Engineer: The target is a bacterial DUF5678 domain-containing protein: MLTMELPKPLQQEFEQTVQQKFYDHDGMKRAVIEAIELWLATQRQHRIKAEAKTNNQAFENIKAQLERDCFGKWVVIAHGKLQGIGDSLKEVNQLAPEAPDRIVMQVGEHQPKEVDLGWQIAFD

The starting minibinder is: MSERELARVVAEIERDLGEEVEPYLVAPVRYGDRSAWALAVRRGDNHLIVAVENGEPYPIARVMNAPERPSEDFVKDEVLRYLAR

In silico complex, binder last:
Amino acid sequence: MLTMELPKPLQQEFEQTVQQKFYDHDGMKRAVIEAIELWLATQRQHRIKAEAKTNNQAFENIKAQLERDCFGKWVVIAHGKLQGIGDSLKEVNQLAPEAPDRIVMQVGEHQPKEVDLGWQIAFD
Amino acid sequence: MSERELARVVAEIERDLGEEVEPYLVAPVRYGDRSAWALAVRRGDNHLIVAVENGEPYPIARVMNAPERPSEDFVKDEVLRYLAR
């Protein structure tokens, strides 16, 4: 059960808005659920974007070393660092399983210049 | 997931990436009271794994430089882990 007090100005505006939009007894409940869901969705997006930025930086910092030392290997970058190296996707796919973002990659002769590893970061 | 909803989600992903992608897998995933669509899109050898929860796409993993597509089980497992957080 979740209960809390709101500042009066916020509570008054919220109640008036609900009354204007809804004419049923469940309008307040629906509005609160919608607001909480929106806030939680925003927090999830923020966590994913922040981790992706950190992981992109970690990749850029080790990119040359990976090209030199790990050709053909699979790697996982998460939590802003290289989590491990393996011979197959299956070997590495369990690394950092709770990370909000993971870069899972097979290291090639040239890292993909045409792939913007930051393109996940463009999400608003 | 309907074809219309998929098209809307893909368009949103493309807008955010600034490039076109091709969806190639859509599958349902459930964890307790939560559910999502596991969506995989690609451009060339690069793949984005997306959890679509309540109509919102959450890009949760990138599989880069991979000419072979990730399996359906891999994509679903990624989204399951997202839901289990």
């Amino acid at each position: 059960m979740l209960t809390m007090e709101l500042p009066k100005p916020l509570q008054q505006e919220f109640e008036q808005t609900v009354q204007q939009k809804f004419y049923d007894h469940d309008g307040m409940k629906r509005a609160v659920i919608e607001a909480i869901e929106l806030w939680l969705a925003t927090q999830r997006q923020h966590r994913i974007k922040a981790e992706a930025k950190t992981n992109n930086q970690a990749f850029e910092n080790i990119k040359a070393q990976l090209e030199r030392d790990c050709f053909g290997k699979w790697v996982v970058i998460a939590h802003g660092k290289l989590q491990g190296i393996g011979d197959s996707l299956k070997e590495v796919n369990q690394l950092a399983p709770e990370a909000p973002d993971r870069i899972v990659m097979q290291v090639g002769e040239h890292q993909p210049k045409e792939v913007d590893l930051g393109w996940q970061i463009a999400f608003d | 997931m309907s074809e219309r909803e998929l098209a809307r989600v893909v368009a949103e992903i493309e807008r955010d990436l600034g490039e076109e992608v091709e969806p190639y897998l859509v599958a349902p995933v459930r964890y307790g009271d939560r559910s999502a669509w596991a969506l995989a899109v690609r451009r060339g050898d690069n793949h984005l794994i997306v959890a679509v929860e309540n109509g919102e796409p959450y890009p949760i993993a990138r599989v880069m430089n991979a000419p072979e597509r990730p399996s359906e089980d891999f994509v679903k497992d990624e989204v399951l882990r997202y839901l289990a957080r």

Analyst: All structures and binding effects here are computed rather than measured, so they may be mistaken.

Engineer: What does E56V, on the binder's fourth strand, do?

Analyst: It is predicted to improve binding. The glutamate has no steady partner, whereas valine rests against the target's helical A41 and Q45. A small nonpolar side chain probably suits that surface better than a charged one. This variant becomes the current lead.

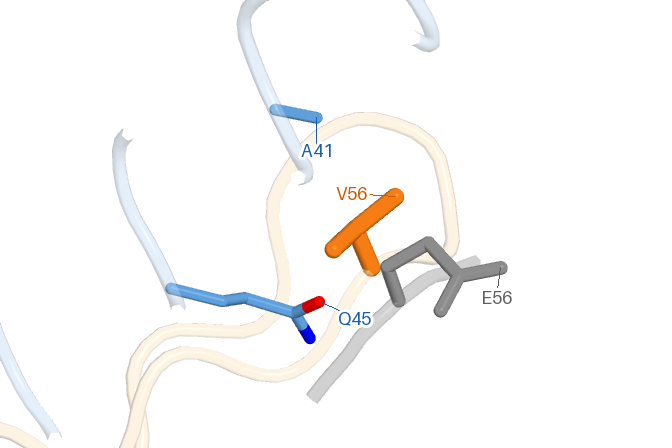
E56V beside target A41 and Q45, with the old side chain gray, the new one orange and target residues blue. These views use one predicted model apiece and draw its polar contacts as dashes; the description keeps to bonds found in a majority of the models.

Engineer: What about adding M64I/D77E, on strand 4 and helix 2?

Analyst: The pair scores above the current lead and is carried forward. Isoleucine keeps the backbone hydrogen bonds to target V104 and Q106 and the contact with M105, but gives up methionine's reach to P112, V115 and L117. Binder position 77 has no steady contact either way. These contacts don't explain the gain, and neither mutation can take sole credit.

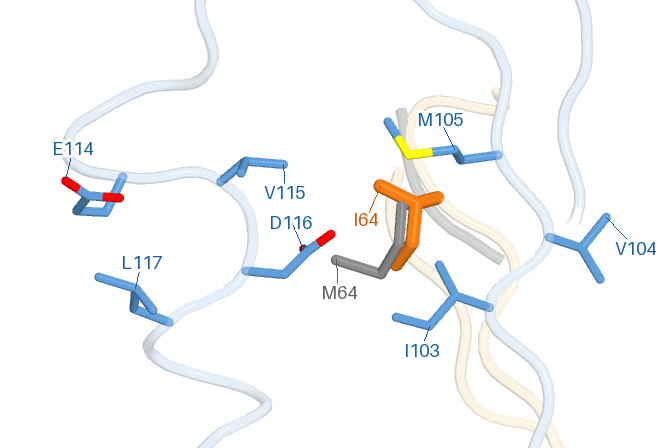
M64I with target V104, M105, V115 and L117.

Engineer: And I60V/I64M, both on strand 4?

Analyst: The predicted effect is negative. Methionine makes the same contacts as isoleucine here, but V60 loses a backbone hydrogen bond to target R102, and binder E53 loses its salt bridge to target R44. The strand pairing may loosen, though either mutation could be responsible. Both isoleucines stay.

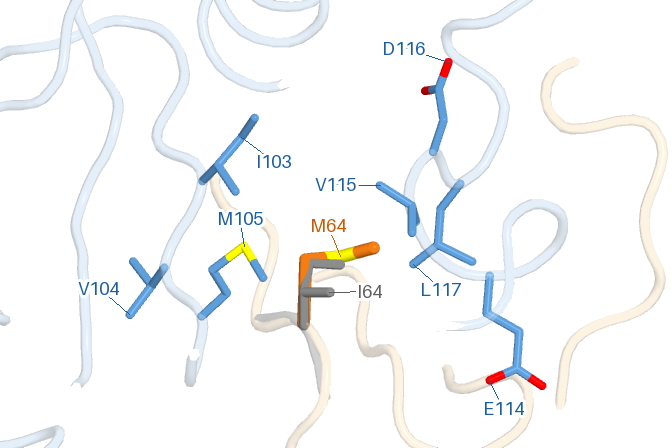
I64M near target I103, V104 and M105.

Engineer: How does R85K fare, at the binder's C-terminus?

Analyst: It scores level with the current lead, so R85 stays. Lysine still touches target E98 and hydrogen-bonds to the backbone of A99, while the contact with P100 drops away at no evident cost.

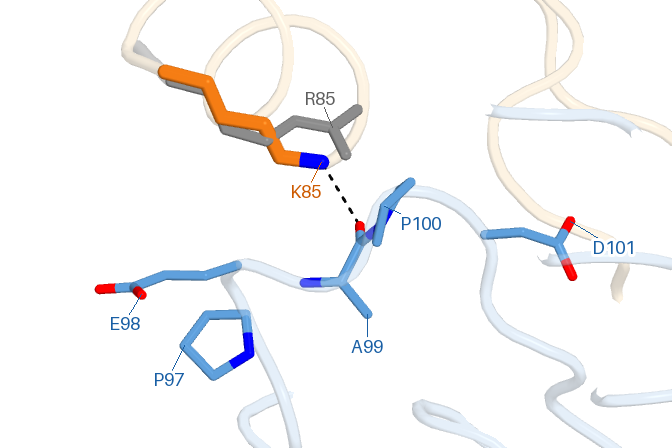
R85K beside the target loop from P97 to D101.

Engineer: What comes of L48V/I64P, on strands 3 and 4?

Analyst: The predicted effect is neutral, and neither is kept. The shorter valine loses target W119. Proline, which has no backbone NH, loses the hydrogen bonds to target V104 and Q106 but lies against I103 and M105. Binder N65 also loses its bond to target Q106. The contacts don't explain why so much loss is tolerated.

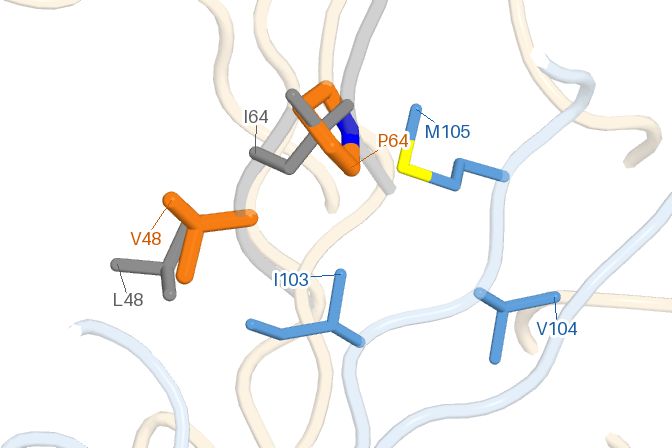
L48V/I64P with target I103, V104 and M105, the old binder laid onto the new pose.

Engineer: Suppose binder position 48 takes a charge, with L48D?

Analyst: Expected affinity stays about the same. Aspartate keeps leucine's contact with target W119 and adds a hydrogen bond to it, and binder I13 and D16 also meet that ring. Binder Y58, however, loses its hydrogen bond to target R44. Gains and losses may cancel, and L48 remains.

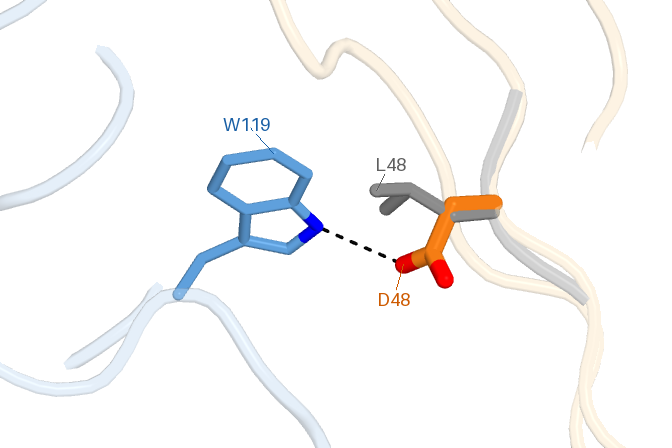
L48D next to target W119.

Engineer: What does L17S do in helix 1?

Analyst: It scores about even with the current lead and is left out. Leucine only grazes target W119, and serine merely brushes G118, W119 and Q120, so there seems to be little packing to lose.

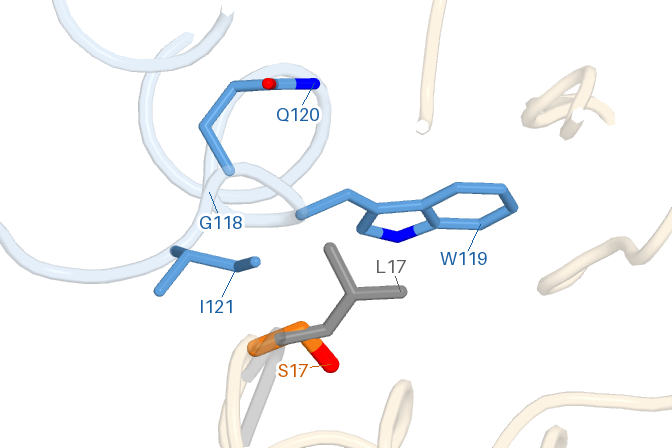
L17S near target G118, W119 and Q120.

Engineer: And A61E, back on strand 4?

Analyst: Predicted binding is essentially unchanged. Alanine hardly reaches the target, while glutamate forms a salt bridge with its R102 and leans on V104. The cost of stripping water from the charge may offset those additions. A61 stays.

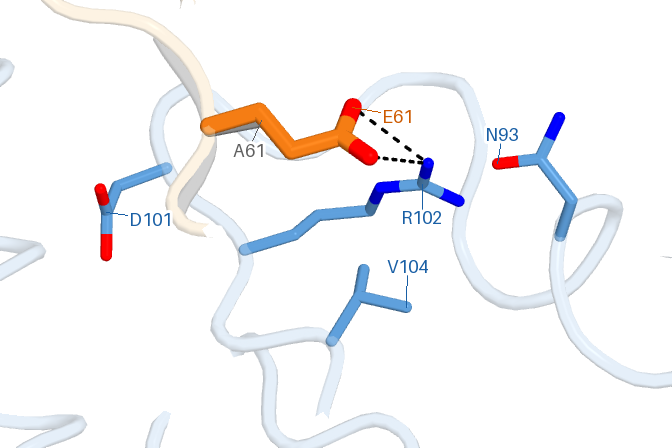
A61E with target N93, D101, R102 and V104.

Engineer: How about L17V in helix 1?

Analyst: The predicted effect is again neutral. Valine settles against target G118 and W119, a firmer contact than leucine's, but that brings no evident benefit and the current lead stands.

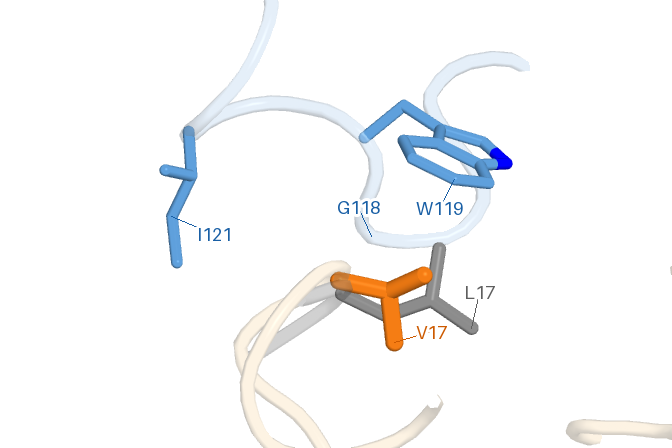
L17V beside target G118, W119 and I121.

Engineer: What if the binder ends in an aromatic residue, with R85F?

Analyst: It scores on a par with the current lead and isn't adopted. The ring lies against target P97 and E98, giving up arginine's P100 contact and its bond to the A99 backbone. A positive charge appears dispensable here.

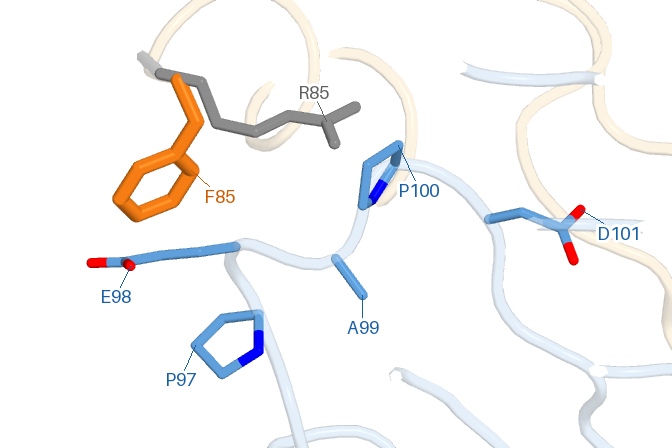
R85F along target P97, E98, A99 and P100.

Engineer: What happens with V63P/E78L, on strand 4 and helix 2?

Analyst: This step is predicted to impair binding severely and is dropped. In the current lead, V63 lightly touches target W74 and V104, and E78 forms a salt bridge with target R102. The variant cannot be placed reliably, so its contacts are unknown. Proline may distort the strand, and leucine cannot pair with a charge, but the two effects can't be separated.

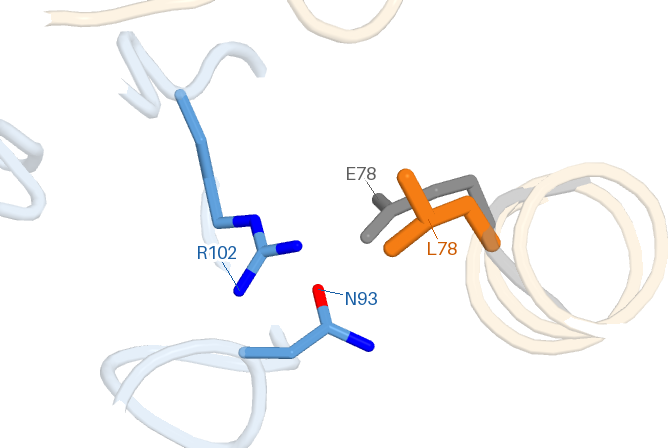
E78L near target N93 and R102, the variant laid onto the earlier design's pose.

Engineer: And I64R alone, on strand 4?

Analyst: It is expected to reduce affinity. Arginine keeps the backbone bond to target V104 but loses the one to Q106, along with the M105 contact. Since the proline variant tolerates losing both bonds, the likelier cause is a long, charged side chain fitting poorly beside nonpolar M105. I64 stays.

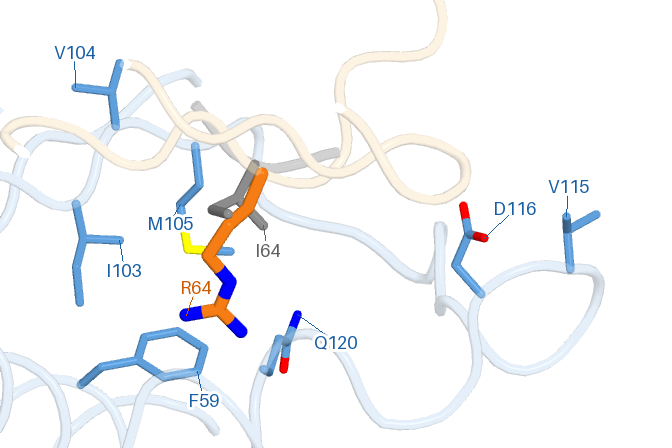
I64R among target I103, V104, M105 and V115.

Engineer: What about Y58R, earlier on that strand?

Analyst: It scores far below the current lead. Tyrosine spans the target helix at A41, R44, Q45 and I48 and hydrogen-bonds to R44. Arginine holds only A41 and Q45, and binder V56 loses its contacts too. The broad ring probably seats this part of the binder, whereas a positive charge may be repelled by target R44. Y58 is retained.

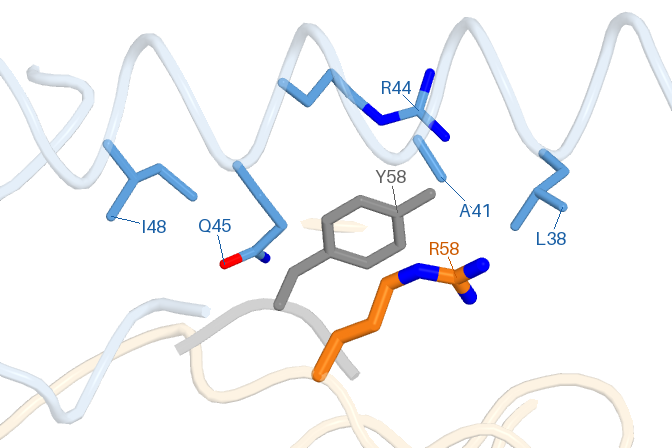
Y58R against target A41, R44, Q45 and I48.

Engineer: How does D16E fare in helix 1?

Analyst: No real change in affinity is expected. Both acids form a salt bridge with target K49, so the extra methylene seems immaterial, and D16 remains.

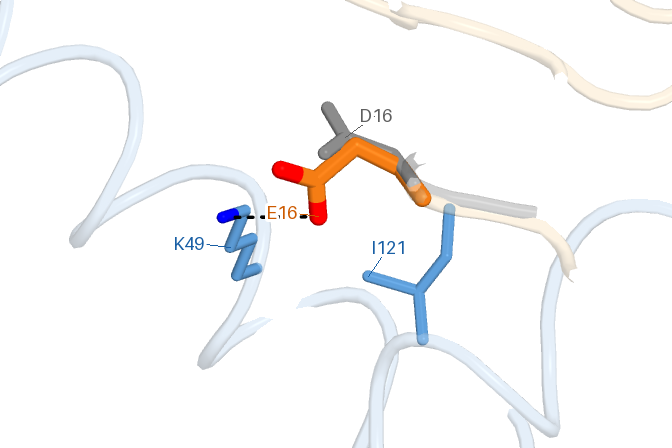
D16E with target K49 and I121.

Engineer: And R81Y in helix 2?

Analyst: It scores much like the current lead and is set aside. Tyrosine keeps the hydrogen bond to target Q94 and the contact with P97, but loses those with N93. It also removes a positive charge close to target R102, which may compensate.

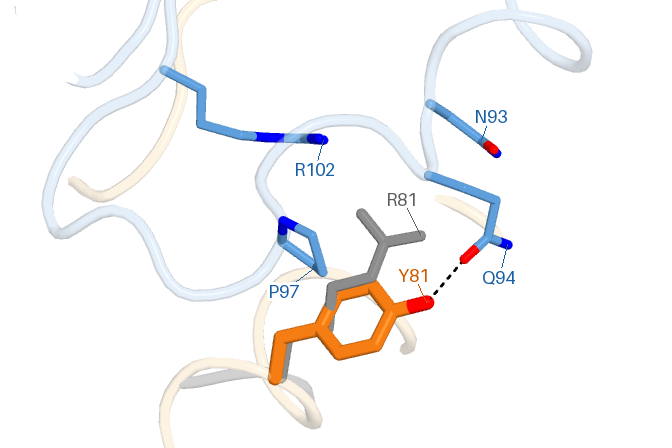
R81Y near target N93, Q94, P97 and R102.

Engineer: What does N46L do on strand 3?

Analyst: The predicted effect is strongly negative, so N46 stays. Asparagine sits against target W119, while leucine meets the target's L117 instead, and binder I64 loses target M105. The mutation may rearrange how this end of the target lies on the binder, though the contacts only partly explain so large a drop.

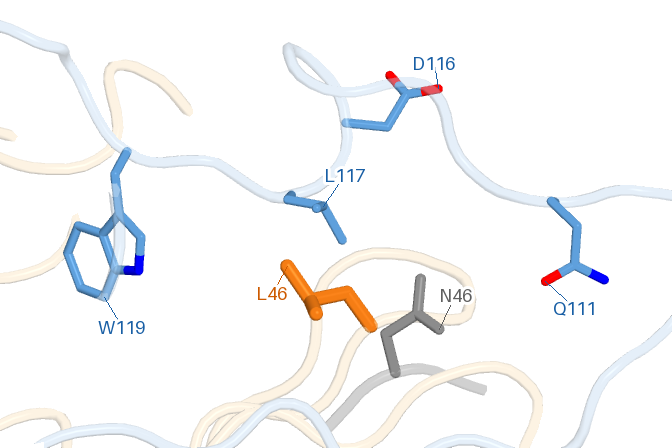
N46L with target Q111, D116, L117 and W119.

Engineer: What about L48F, on the same strand?

Analyst: Predicted binding hardly moves, and L48 is kept. Phenylalanine loses target W119 and only skims D116. Binder I60 loses its backbone bond to target R102, but new contacts elsewhere, such as binder P59 against target I48, may make up for it.

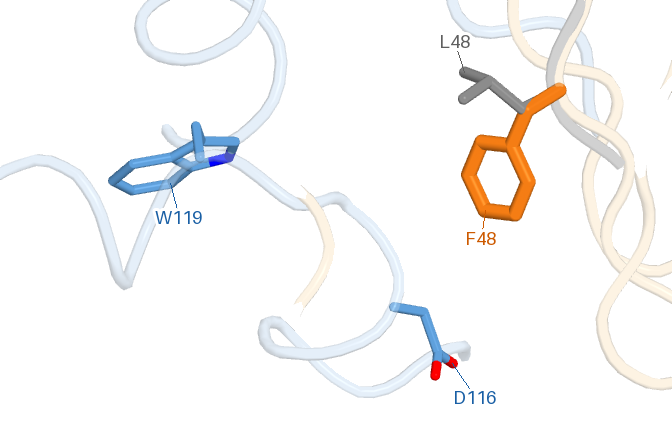
L48F near target D116 and W119.

Engineer: And L17G/I64S, in helix 1 and strand 4?

Analyst: The pair is expected to reduce affinity sharply and is discarded. Glycine, like leucine, makes only glancing contact around target W119. Serine keeps the bond to target V104 but loses Q106 and M105, as arginine does. That fits a preference for nonpolar side chains at binder position 64, although glycine could also destabilize helix 1.

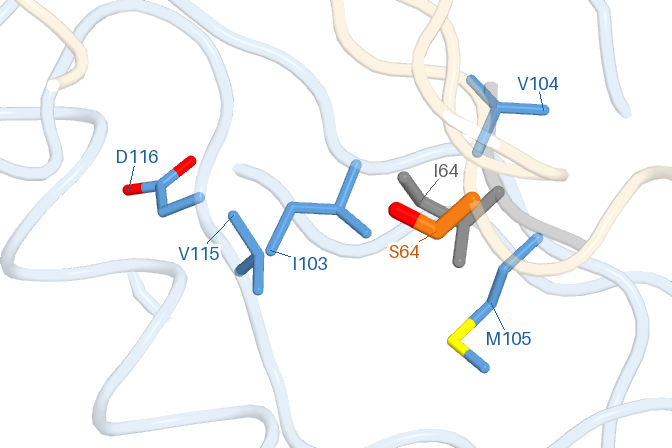
I64S beside target I103, V104 and M105.

Engineer: What does E78N do in helix 2?

Analyst: It is predicted to improve binding and joins the current lead. Glutamate's salt bridge with target R102 gives way to hydrogen bonds with both N93 and R102. A neutral amide linking two target residues may suit this spot better, even though binder D16 loses its salt bridge to target K49.

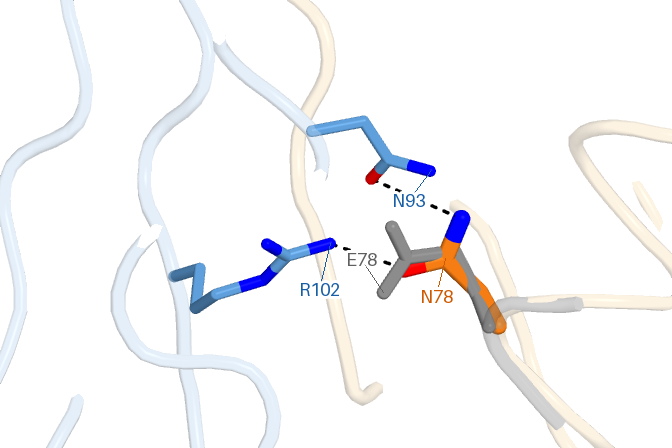
E78N with target N93 and R102.

Engineer: Which design is best overall?

Analyst: The one carrying E56V/M64I/D77E/E78N, which scores far above the start and has a confidently predicted interface: MSERELARVVAEIERDLGEEVEPYLVAPVRYGDRSAWALAVRRGDNHLIVAVENGVPYPIARVINAPERPSEDFVKENVLRYLAR

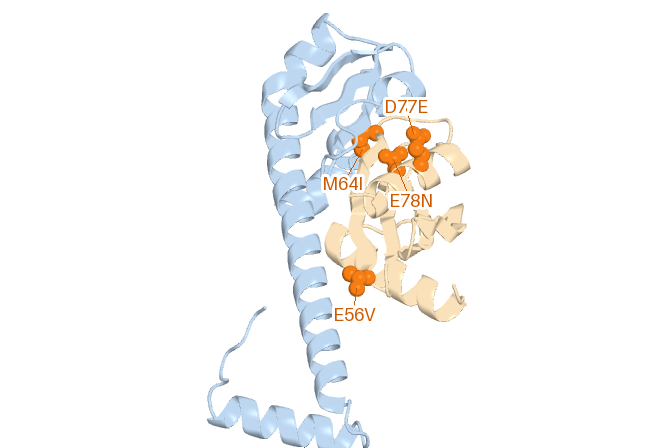
The whole final complex, with the target pale blue, the binder pale orange and side chains that differ from the start as orange spheres.

Engineer: So what does this target want from a binder?

Analyst: The predictions favor a strand that pairs with the target's R102, V104 and Q106 through the backbone of binder I60, R62 and I64. Binder R62 also forms a salt bridge with target D101, and position 64 seems to prefer a compact nonpolar side chain against target M105. The target helix from A41 to I48 is best met by a small hydrophobic residue at binder position 56 and tyrosine at 58. On binder helix 2, asparagine is favored at 78, linking target N93 and R102, while binder F74 covers target L89 and N93.

On the binder, the predictions argue against arginine at 58 or 64, leucine in place of N46, and the pairs I60V/I64M, V63P/E78L and L17G/I64S. Positions 16, 17, 48, 61, 81 and 85 accept the single mutations tried without benefit, so an added contact there need not mean higher predicted affinity.